The target is the IrrE N-terminal-like domain-containing protein from Microbacteriaceae, and the binder is a nanobody. Residues in both are numbered sequentially along the chains shown.

Target sequence: MGSYEPEAHLDALGVQLVEYPLRASNGLYVDDVRTVLVRPRLKKIHRRSVLAHEAAHAEARHRDVGLLLPKLEHFADLTAARRLIDAELLDDLRKWRHDPAEWCVELAVTPHLLRVYLAAS

Starting binder sequence: EVQLVESGGGLVQTGGSLRLSCTASGSISIFDAEGWYRQVPGTQYELVAGIYSDDETIYEDSVKGRFTISRDNAKNTLYLQMNSLKPEDTGMYYCAGLIERLRDISWGQGTQVTVSS

Backbone model:
């Protein structure tokens, strides 16, 4: 069993992944065309976290329906965090490392998704 | 629901030039960003060049210095000037525009560019 790979997941869902010059966000899922757009030149950890978030939207077939968007974003964040974060590694890091910035590097996730994970635990 | 139509593709020799046009059925000033993409069949779409609403541009490394994206808002047209063409530039070229808040992306139908050696 390997770790979660967002690009492989998108491919398995039949979802197109395209780099697009986004400004308002780092990623975007458009259900009508089954496409994830991602901002070019994102650093590796950031790109991984963005793609996991968008894969959650794609898997759930989320559409932008106006006022429901904040709930859908939280769902996508939490789903992404649970897939990306190795709970056993996090437990070890909490025991032996005291700097949360080191945790993000070792877990290969953004600080935002780590915070989402911890708040839900 | 802006429709985009590409033109200007064709067959050209290595070292040649082409100018692609993408004409919109409505105002292109509504887009937050526009871009030119290319695809060789069986591969993913590759962003070739992008232009933001404030005219800032971005280019794929392999085309930088050879290709120029521009637009004419009065004509609702996006352009890609392609100079010093190489066989690896061969592909189907698409334009796209996005209204990011609405998650509304418009794609053209594509124009073929073929660069012979």
């Amino acid at each position: 069993m390997g770790s979660y790979e967002p690009e492989a997941h998108l491919d398995a869902l039949g979802v197109q992944l395209v780099e697009y010059p986004l400004r308002a966000s780092n990623g975007l899922y458009v259900d009508d065309v089954r496409t994830v757009l991602v901002r070019p030149r994102l650093k590796k950890i950031h790109r991984r976290s963005v793609l996991a978030h968008e894969a959650a939207h794609a898997e759930a077939r989320h559409r932008d329906v106006g006022l429901l968007l904040p709930k859908l974003e939280h769902f996508a964040d939490l789903t992404a965090a649970r897939r990306l974060i190795d709970a056993e590694l996090l437990d070890d890091l909490r025991k032996w490392r005291h700097d949360p910035a080191e945790w993000c590097v070792e877990l290969a996730v953004t600080p935002h998704l780590l915070r989402v994970y911890l708040a839900a635990s | 629901e802006v429709q985009l139509v590409e033109s200007g593709g064709g067959l050209v020799q290595t070292g040649g030039s082409l100018r692609l046009s993408c004409t919109a059925s409505g105002s292109i000033s509504i887009f937050d960003a526009e871009g030119w993409y290319r695809q060789v069949p069986g591969t993913q779409y590759e962003l070739v060049a992008g232009i933001y609403s404030d005219d800032e541009t971005i280019y794929e490394d392999s085309v930088k210095g050879r290709f120029t994206i521009s637009r004419d808002n009065a004509k609702n047209t996006l352009y890609l000037q392609m100079n010093s063409l190489k066989p690896e530039d061969t592909g189907m070229y698409y334009c796209a525009g996005l209204i990011e808040r609405l998650r509304d992306i418009s794609w053209g139908q594509g124009t073929q560019v073929t660069v012979s050696s």

Nothing here was tested at the bench: the structures, and every effect on binding, are a model's predictions.

### Variant 1: I58M

This substitution replaced Ile58, in the binder's CDR2, with Met. In the starting design, which served as the first parent sequence, Ile58 packed against the target's Pro40, a loop residue. I58M likely made the binder a tighter one than the parent sequence, according to the model. Met58 kept the contact with Pro40 and also reached Pro21. A plausible reason is that the longer, flexible, nonpolar side chain could cover both prolines. Met58 was carried forward into the parent sequence.

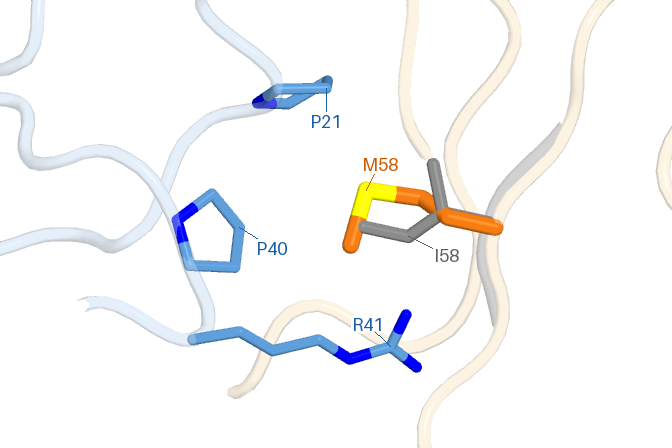
Close-up of I58M, with the old side chain in gray, the new one in orange and the target's Pro21, Pro40 and Arg41 in blue. Throughout, dashed lines are the polar contacts of just the one model drawn; the text follows the consensus of the predictions, so the two can differ.

### Variant 2: D54S

The next substitution changed Asp54, also in CDR2, to Ser. Asp54 had formed a salt bridge with the target's Arg23. Swapped into the parent sequence, D54S was predicted to impair binding to the target. Ser54 made no lasting contact with the target, and the neighboring salt bridge from the binder's Glu56 to Arg23 disappeared as well, although the binder's Glu100 now packed against Arg23. The likely reason is lost charge pairing: Ser is polar but carries no negative charge to offer an arginine. Asp54 stayed.

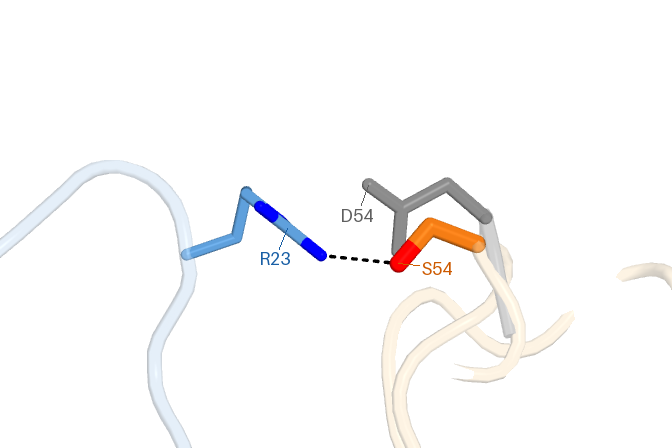
Close-up of D54S beside the target's Arg23.

### Variant 3: A33S

Here Ala33, in CDR1, became Ser. Ala33 had packed on the target's Pro21, while its backbone hydrogen-bonded to Tyr20. A33S in the binder was expected to raise affinity for the target. Ser33 preserved both contacts, and its side chain added a hydrogen bond to the backbone of Pro21. A backbone hydrogen bond from the binder's Ala96 to Tyr20 was lost in the same model. The gain probably came from the hydroxyl, which adds a polar contact at very little cost in size. Ser33 joined Met58 in the parent sequence.

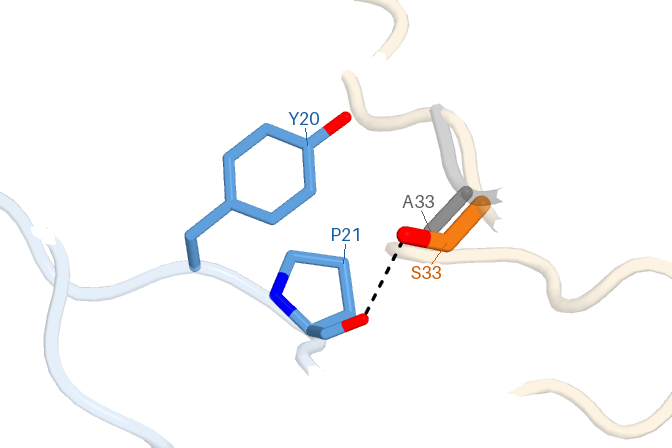
Close-up of A33S beside the target's Tyr20 and Pro21.

### Variant 4: L98I

Leu98, in CDR3, was replaced by Ile. Leu98 had packed on the target's Tyr20 and Leu37, and its backbone hydrogen-bonded to Tyr20. Assuming the binder acquired L98I, the complex with the target was predicted to be far less stable. Ile98 kept the backbone bond and the packing on Tyr20 but no longer touched Leu37. Ile and Leu are equally greasy and equal in size, so the difference probably lies in shape, with Ile's branch sitting closer to the backbone. One lost contact hardly accounts for so large a drop, however. Leu98 was retained.

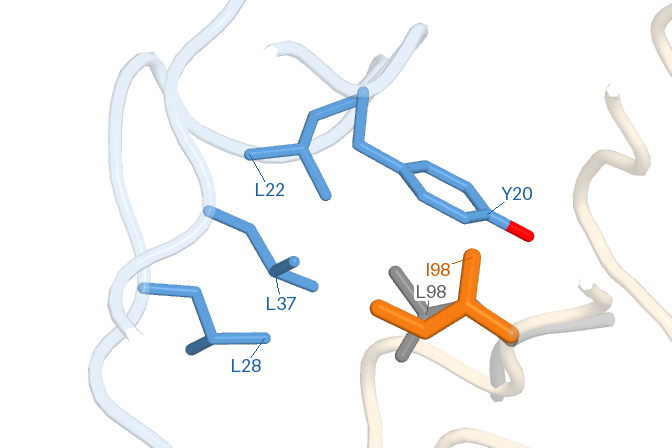
Close-up of L98I beside the target's Tyr20, Leu22, Leu28 and Leu37.

### Variant 5: Y52F

This substitution turned Tyr52, in CDR2, into Phe, which removes only a hydroxyl. Tyr52 had packed on the target's Pro21 and Arg23. For Y52F versus the parent sequence, the predicted binding advantage went to the parent sequence. Phe52 packed on the same two residues, and the binder's Ala96 even regained its backbone hydrogen bond to Tyr20. The contacts therefore do not explain the loss. Tyr52 remained in place.

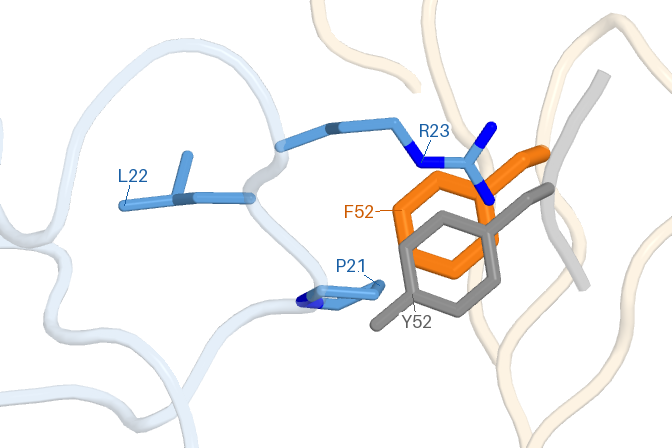
Close-up of Y52F beside the target's Pro21, Leu22 and Arg23.

### Variant 6: L98F

Position 98 was changed again, this time from Leu to Phe. The parent's Leu98 still packed on Tyr20 and Leu37 and held its backbone bond to Tyr20. L98F likely made a much looser binder than the parent sequence, by the model's estimate. The model could not place Phe98 reliably, so no new contacts can be described. Phe is nonpolar, like Leu, but bulkier and flat, and it may simply not fit the space that Leu98 fills. Leu98 was kept.

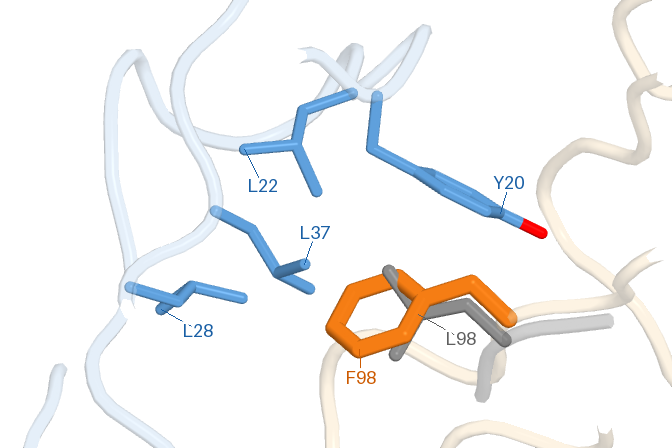
Close-up of L98F beside the target's Tyr20, Leu22, Leu28 and Leu37.

### Variant 7: S33R

Ser33, introduced earlier in CDR1, was replaced by Arg. Ser33 had been packing on Pro21, with a side-chain hydrogen bond to that residue's backbone and a backbone hydrogen bond to Tyr20. Swapped into the parent sequence, S33R was predicted to impair binding to the target severely. No trustworthy position emerged for Arg33. The probable difficulty is size: a long side chain replaced a very small one at a spot already close to the target. The parent sequence kept Ser33.

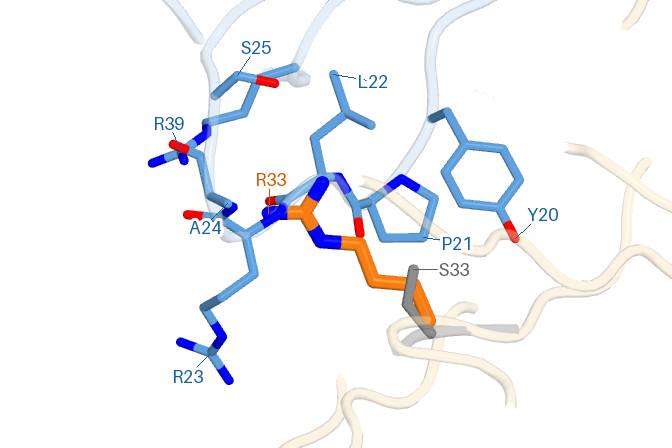
Close-up of S33R, laid onto the earlier design's pose, with the target's Tyr20, Pro21, Leu22, Arg23, Ala24, Ser25 and Arg39.

### Variant 8: S33K

The same position then received Lys, another long, positively charged residue. The contacts at stake were again Ser33's packing on Pro21 and its hydrogen bonds to Pro21 and Tyr20. S33K in the binder was expected to lower affinity for the target by a wide margin. As with Arg, the model gave no dependable placement for the new side chain. The same inference applies, since Lys is also far larger than Ser. Ser33 stayed.

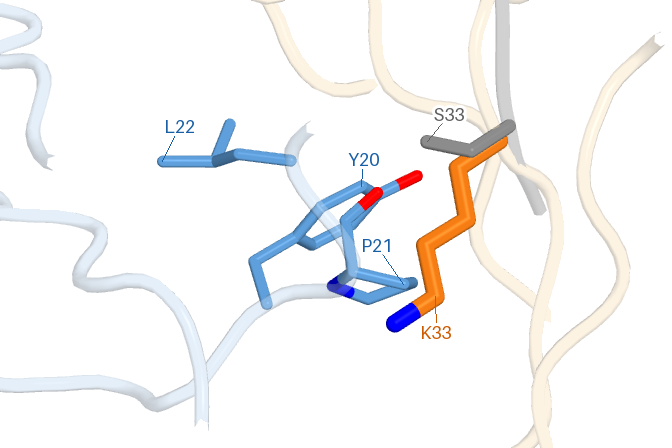
Close-up of S33K, laid onto the earlier design's pose, with the target's Tyr20, Pro21 and Leu22.

### Variant 9: Y52L

Tyr52 was next replaced by Leu, which removes the aromatic ring altogether. Tyr52 had packed on the target's Pro21 and Arg23. Assuming the binder acquired Y52L, the complex with the target was predicted to be less stable. Leu52 still packed on both residues, but the salt bridges from the binder's Asp54 and Glu56 to Arg23 were gone. Asp32 and Glu100 of the binder packed on Arg23 instead. The weakened charge pairing around Arg23 may have contributed to the loss. Tyr52 was retained.

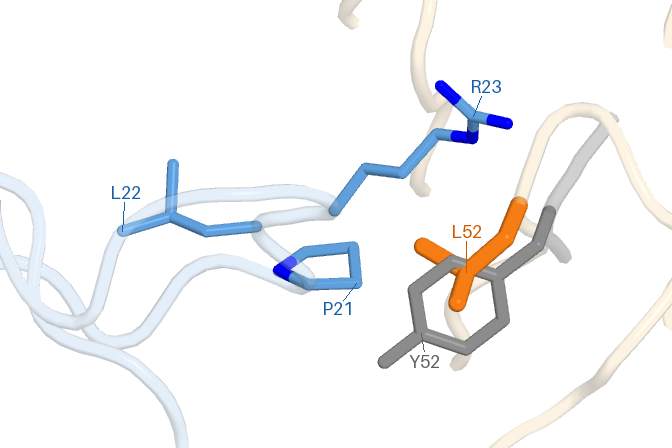
Close-up of Y52L beside the target's Pro21, Leu22 and Arg23.

### Variant 10: G97Y

Gly97, in CDR3, became Tyr. In the parent sequence, Gly97 made only marginal contact with the target's Tyr20. For G97Y versus the parent sequence, the model gave a large binding advantage to the parent sequence. Tyr97 made no more of Tyr20 than Gly had, though elsewhere the binder's Tyr37 packed on Glu19 and its Leu47 on Pro40. Gly has no side chain, so a bulky ring may have disturbed the loop without earning a contact in return. Gly97 was kept.

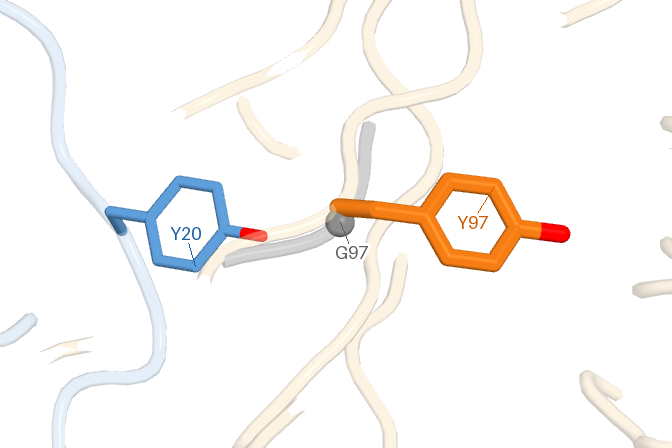
Close-up of G97Y beside the target's Tyr20.

### Variant 11: E56Y

Glu56, in CDR2, was changed to Tyr. Glu56 had formed a salt bridge with the target's Arg23, alongside the one from Asp54. E56Y likely made the binder looser than the parent sequence, in the model's view. Tyr56 found no stable partner on the target. The simplest inference is that a negative charge facing Arg23 was given up and the aromatic ring did not replace it. The parent sequence kept Glu56.

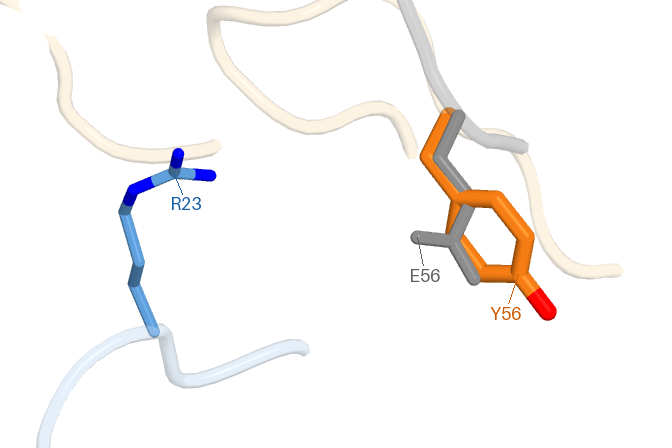
Close-up of E56Y beside the target's Arg23.

### Variant 12: S33N

Ser33 was replaced by Asn, which is polar and uncharged but larger. Ser33's contacts were the packing on Pro21, the side-chain bond to Pro21's backbone and the backbone bond to Tyr20. Swapped into the parent sequence, S33N was predicted to impair binding to the target badly. Asn33 still hydrogen-bonded to the backbone of Pro21 and gained both a hydrogen bond to and packing on Tyr20, but it lost the packing on Pro21 and the backbone bond to Tyr20. Even this modest increase in size seems to have been poorly tolerated. Ser33 stayed.

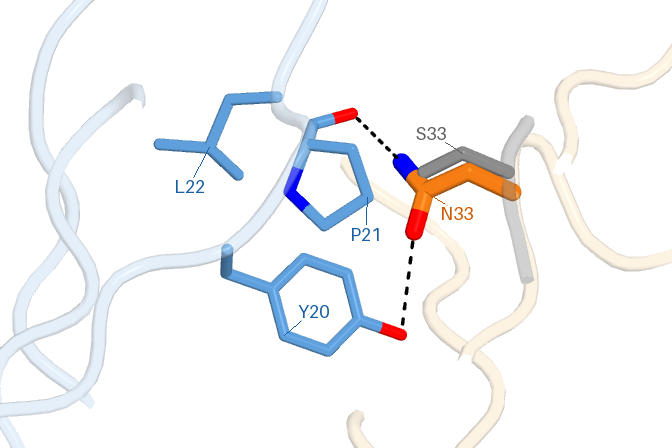
Close-up of S33N beside the target's Tyr20, Pro21 and Leu22.

### Variant 13: E34K

This substitution reversed the charge at Glu34, in CDR1. Glu34 had only grazed the target's Tyr20 and Pro21. E34K in the binder was expected to lower affinity for the target greatly. Lys34 touched the same residues just as lightly, but the neighboring Ser33 lost both its side-chain hydrogen bond to Pro21's backbone and its packing on Pro21. The harm may thus have been indirect, through a disturbed CDR1. Glu34 was retained.

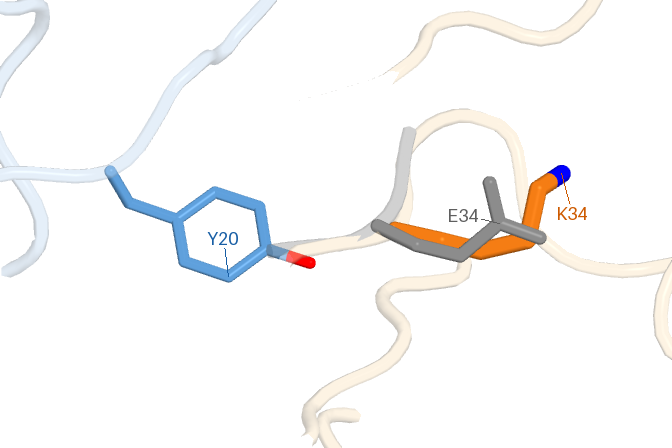
Close-up of E34K beside the target's Tyr20.

### Variant 14: L98D

Leu98 was replaced by Asp, which is smaller and negatively charged. Leu98 had packed on Tyr20 and Leu37, with a backbone hydrogen bond to Tyr20. Assuming the binder acquired L98D, the complex with the target was predicted to be less stable. Asp98 kept the backbone bond and the packing on Tyr20 and added a hydrogen bond to Tyr20, while the binder's Ile105 came to pack on Val30. Contact with Leu37 was lost. A charged group is a poor match for a greasy surface, which probably outweighed the added bond. Leu98 remained.

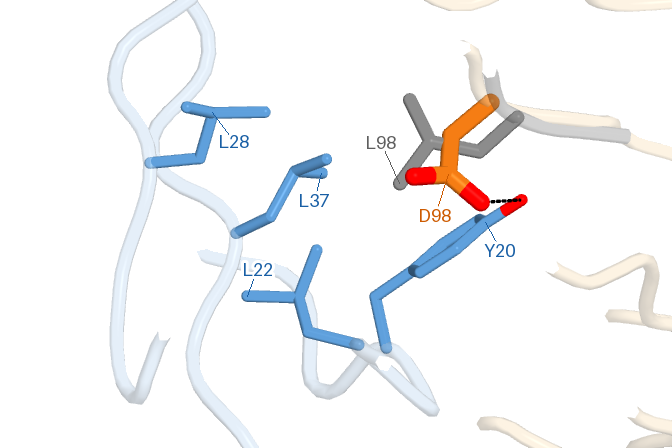
Close-up of L98D beside the target's Tyr20, Leu22, Leu28 and Leu37.

### Variant 15: Y52I

Tyr52 was replaced by Ile, another nonpolar residue without a ring. Tyr52's contacts were again Pro21 and Arg23. For Y52I versus the parent sequence, predicted binding was about a tie. Ile52 packed on the same two residues, yet Ser33 lost its packing on Pro21, and Asp54 and Glu56 lost their salt bridges with Arg23. On contacts alone a loss might have been expected, so they do not explain this result. With no gain to carry forward, Tyr52 stayed.

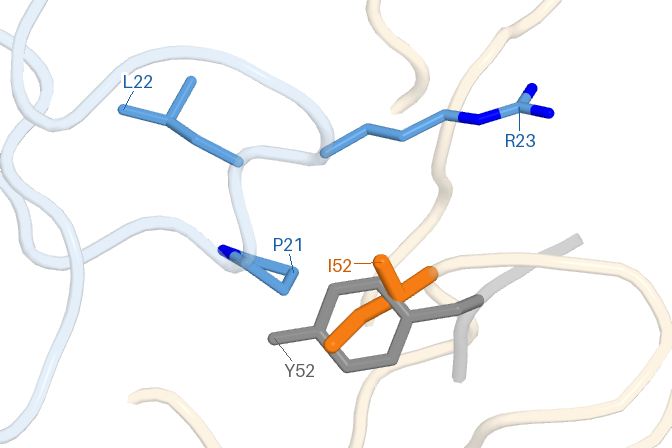
Close-up of Y52I beside the target's Pro21, Leu22 and Arg23.

### Variant 16: I105L

Ile105, in CDR3, was replaced by Leu, which has the same size and greasiness but a different shape. Ile105 had packed on the target's Tyr20 and Leu37. I105L likely made the binder tighter than the parent sequence, the model suggested. Leu105 packed on Tyr20 but no longer on Leu37. The contacts do not account for the improvement; a better fit of the side chain's shape is possible but unproven. Leu105 entered the parent sequence, alongside Ser33 and Met58.

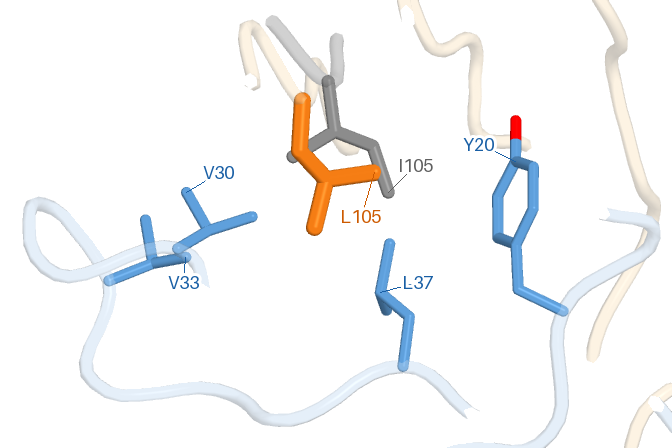
Close-up of I105L beside the target's Tyr20, Val30, Val33 and Leu37.

### Variant 17: D54Y

Asp54 was changed to Tyr, exchanging a charge for an aromatic ring. Asp54 had held a salt bridge with the target's Arg23. Swapped into the parent sequence, D54Y was predicted to leave binding to the target about the same. Tyr54 packed on Arg23, the binder's Asp32 packed on it and formed a salt bridge with it, and Ser53 added a hydrogen bond. These new contacts with Arg23 may have offset the lost one. Asp54 was kept.

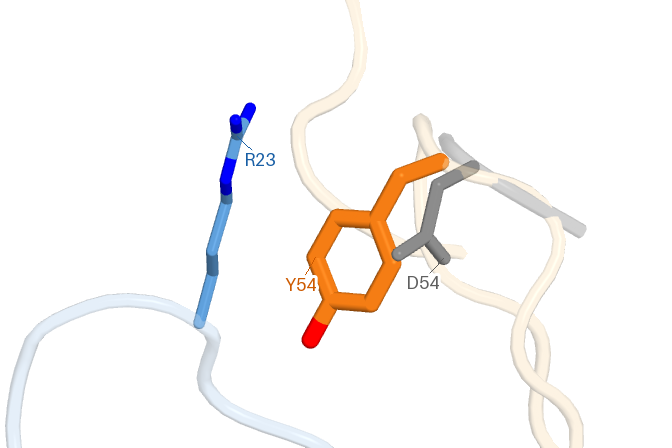
Close-up of D54Y beside the target's Arg23.

### Variant 18: Y52F

Y52F was tried again, now with Leu105 in the parent sequence. Tyr52 was still packing on the target's Pro21 and Arg23. Y52F in the binder was expected to lower affinity for the target. Phe52 kept both packing contacts, so these again fail to explain the loss. The missing hydroxyl is the only chemical difference, but the tie with Ile, which also lacks one, argues against treating it as essential. Tyr52 stayed.

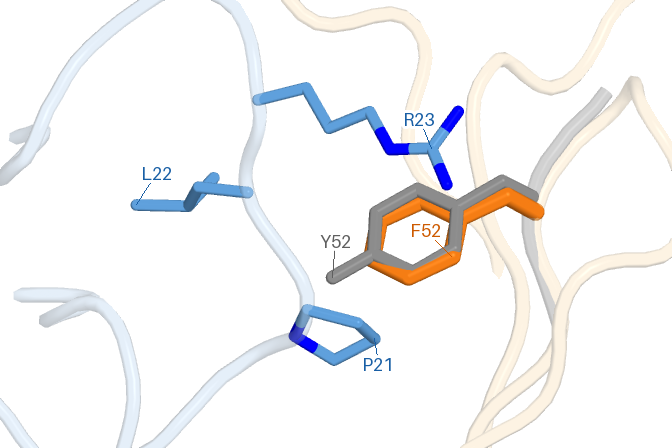
Close-up of Y52F beside the target's Pro21, Leu22 and Arg23.

### The best design

The best design carried A33S/I58M/I105L and was predicted to bind far more strongly than the starting design, with moderate confidence in the modelled interface.

Final binder sequence: EVQLVESGGGLVQTGGSLRLSCTASGSISIFDSEGWYRQVPGTQYELVAGIYSDDETMYEDSVKGRFTISRDNAKNTLYLQMNSLKPEDTGMYYCAGLIERLRDLSWGQGTQVTVSS

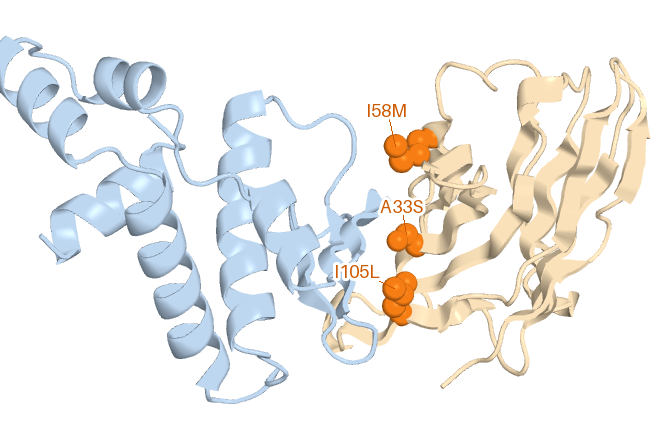
The whole final complex, with the target in pale blue, the binder in pale orange and the side chains that differ from the start as orange spheres.

### What this target wants from a binder

The predictions favor a small, polar residue at binder position 33, beside the target's Tyr20 and Pro21. Ser did better than Ala, while Asn, Lys and Arg all did far worse. Nearby, Glu34 is best left alone, since Lys there was strongly disfavored, and so is Gly97, where Tyr was too.

Position 98 calls for Leu against Tyr20 and Leu37. Ile, Phe and Asp all lost ground, so greasiness alone is not enough. At position 105, Leu was favored over Ile, for reasons the contacts leave open. At 58, a long, flexible, nonpolar side chain such as Met suits the two prolines, Pro21 and Pro40.

The target's Arg23 favors acidic partners. Glu56 should keep its charge, as Tyr was worse there. Position 54 needs a side chain that engages Arg23: Asp did, Tyr matched it, and Ser fell short. At 52, Tyr was never beaten, though Ile tied with it, so the requirement there is uncertain.

Other binder residues look important only from their modelled contacts, because none was varied. Glu100 hydrogen-bonds along the target's Arg23 to Ser25 stretch, Asp61 pairs with Arg41, Arg103 pairs with Glu73, and Tyr37 packs on Val18 and Tyr20. Keeping them is the cautious choice. Above all, the predictions advise against adding bulk at positions 33 and 97, or a charge in place of Leu98.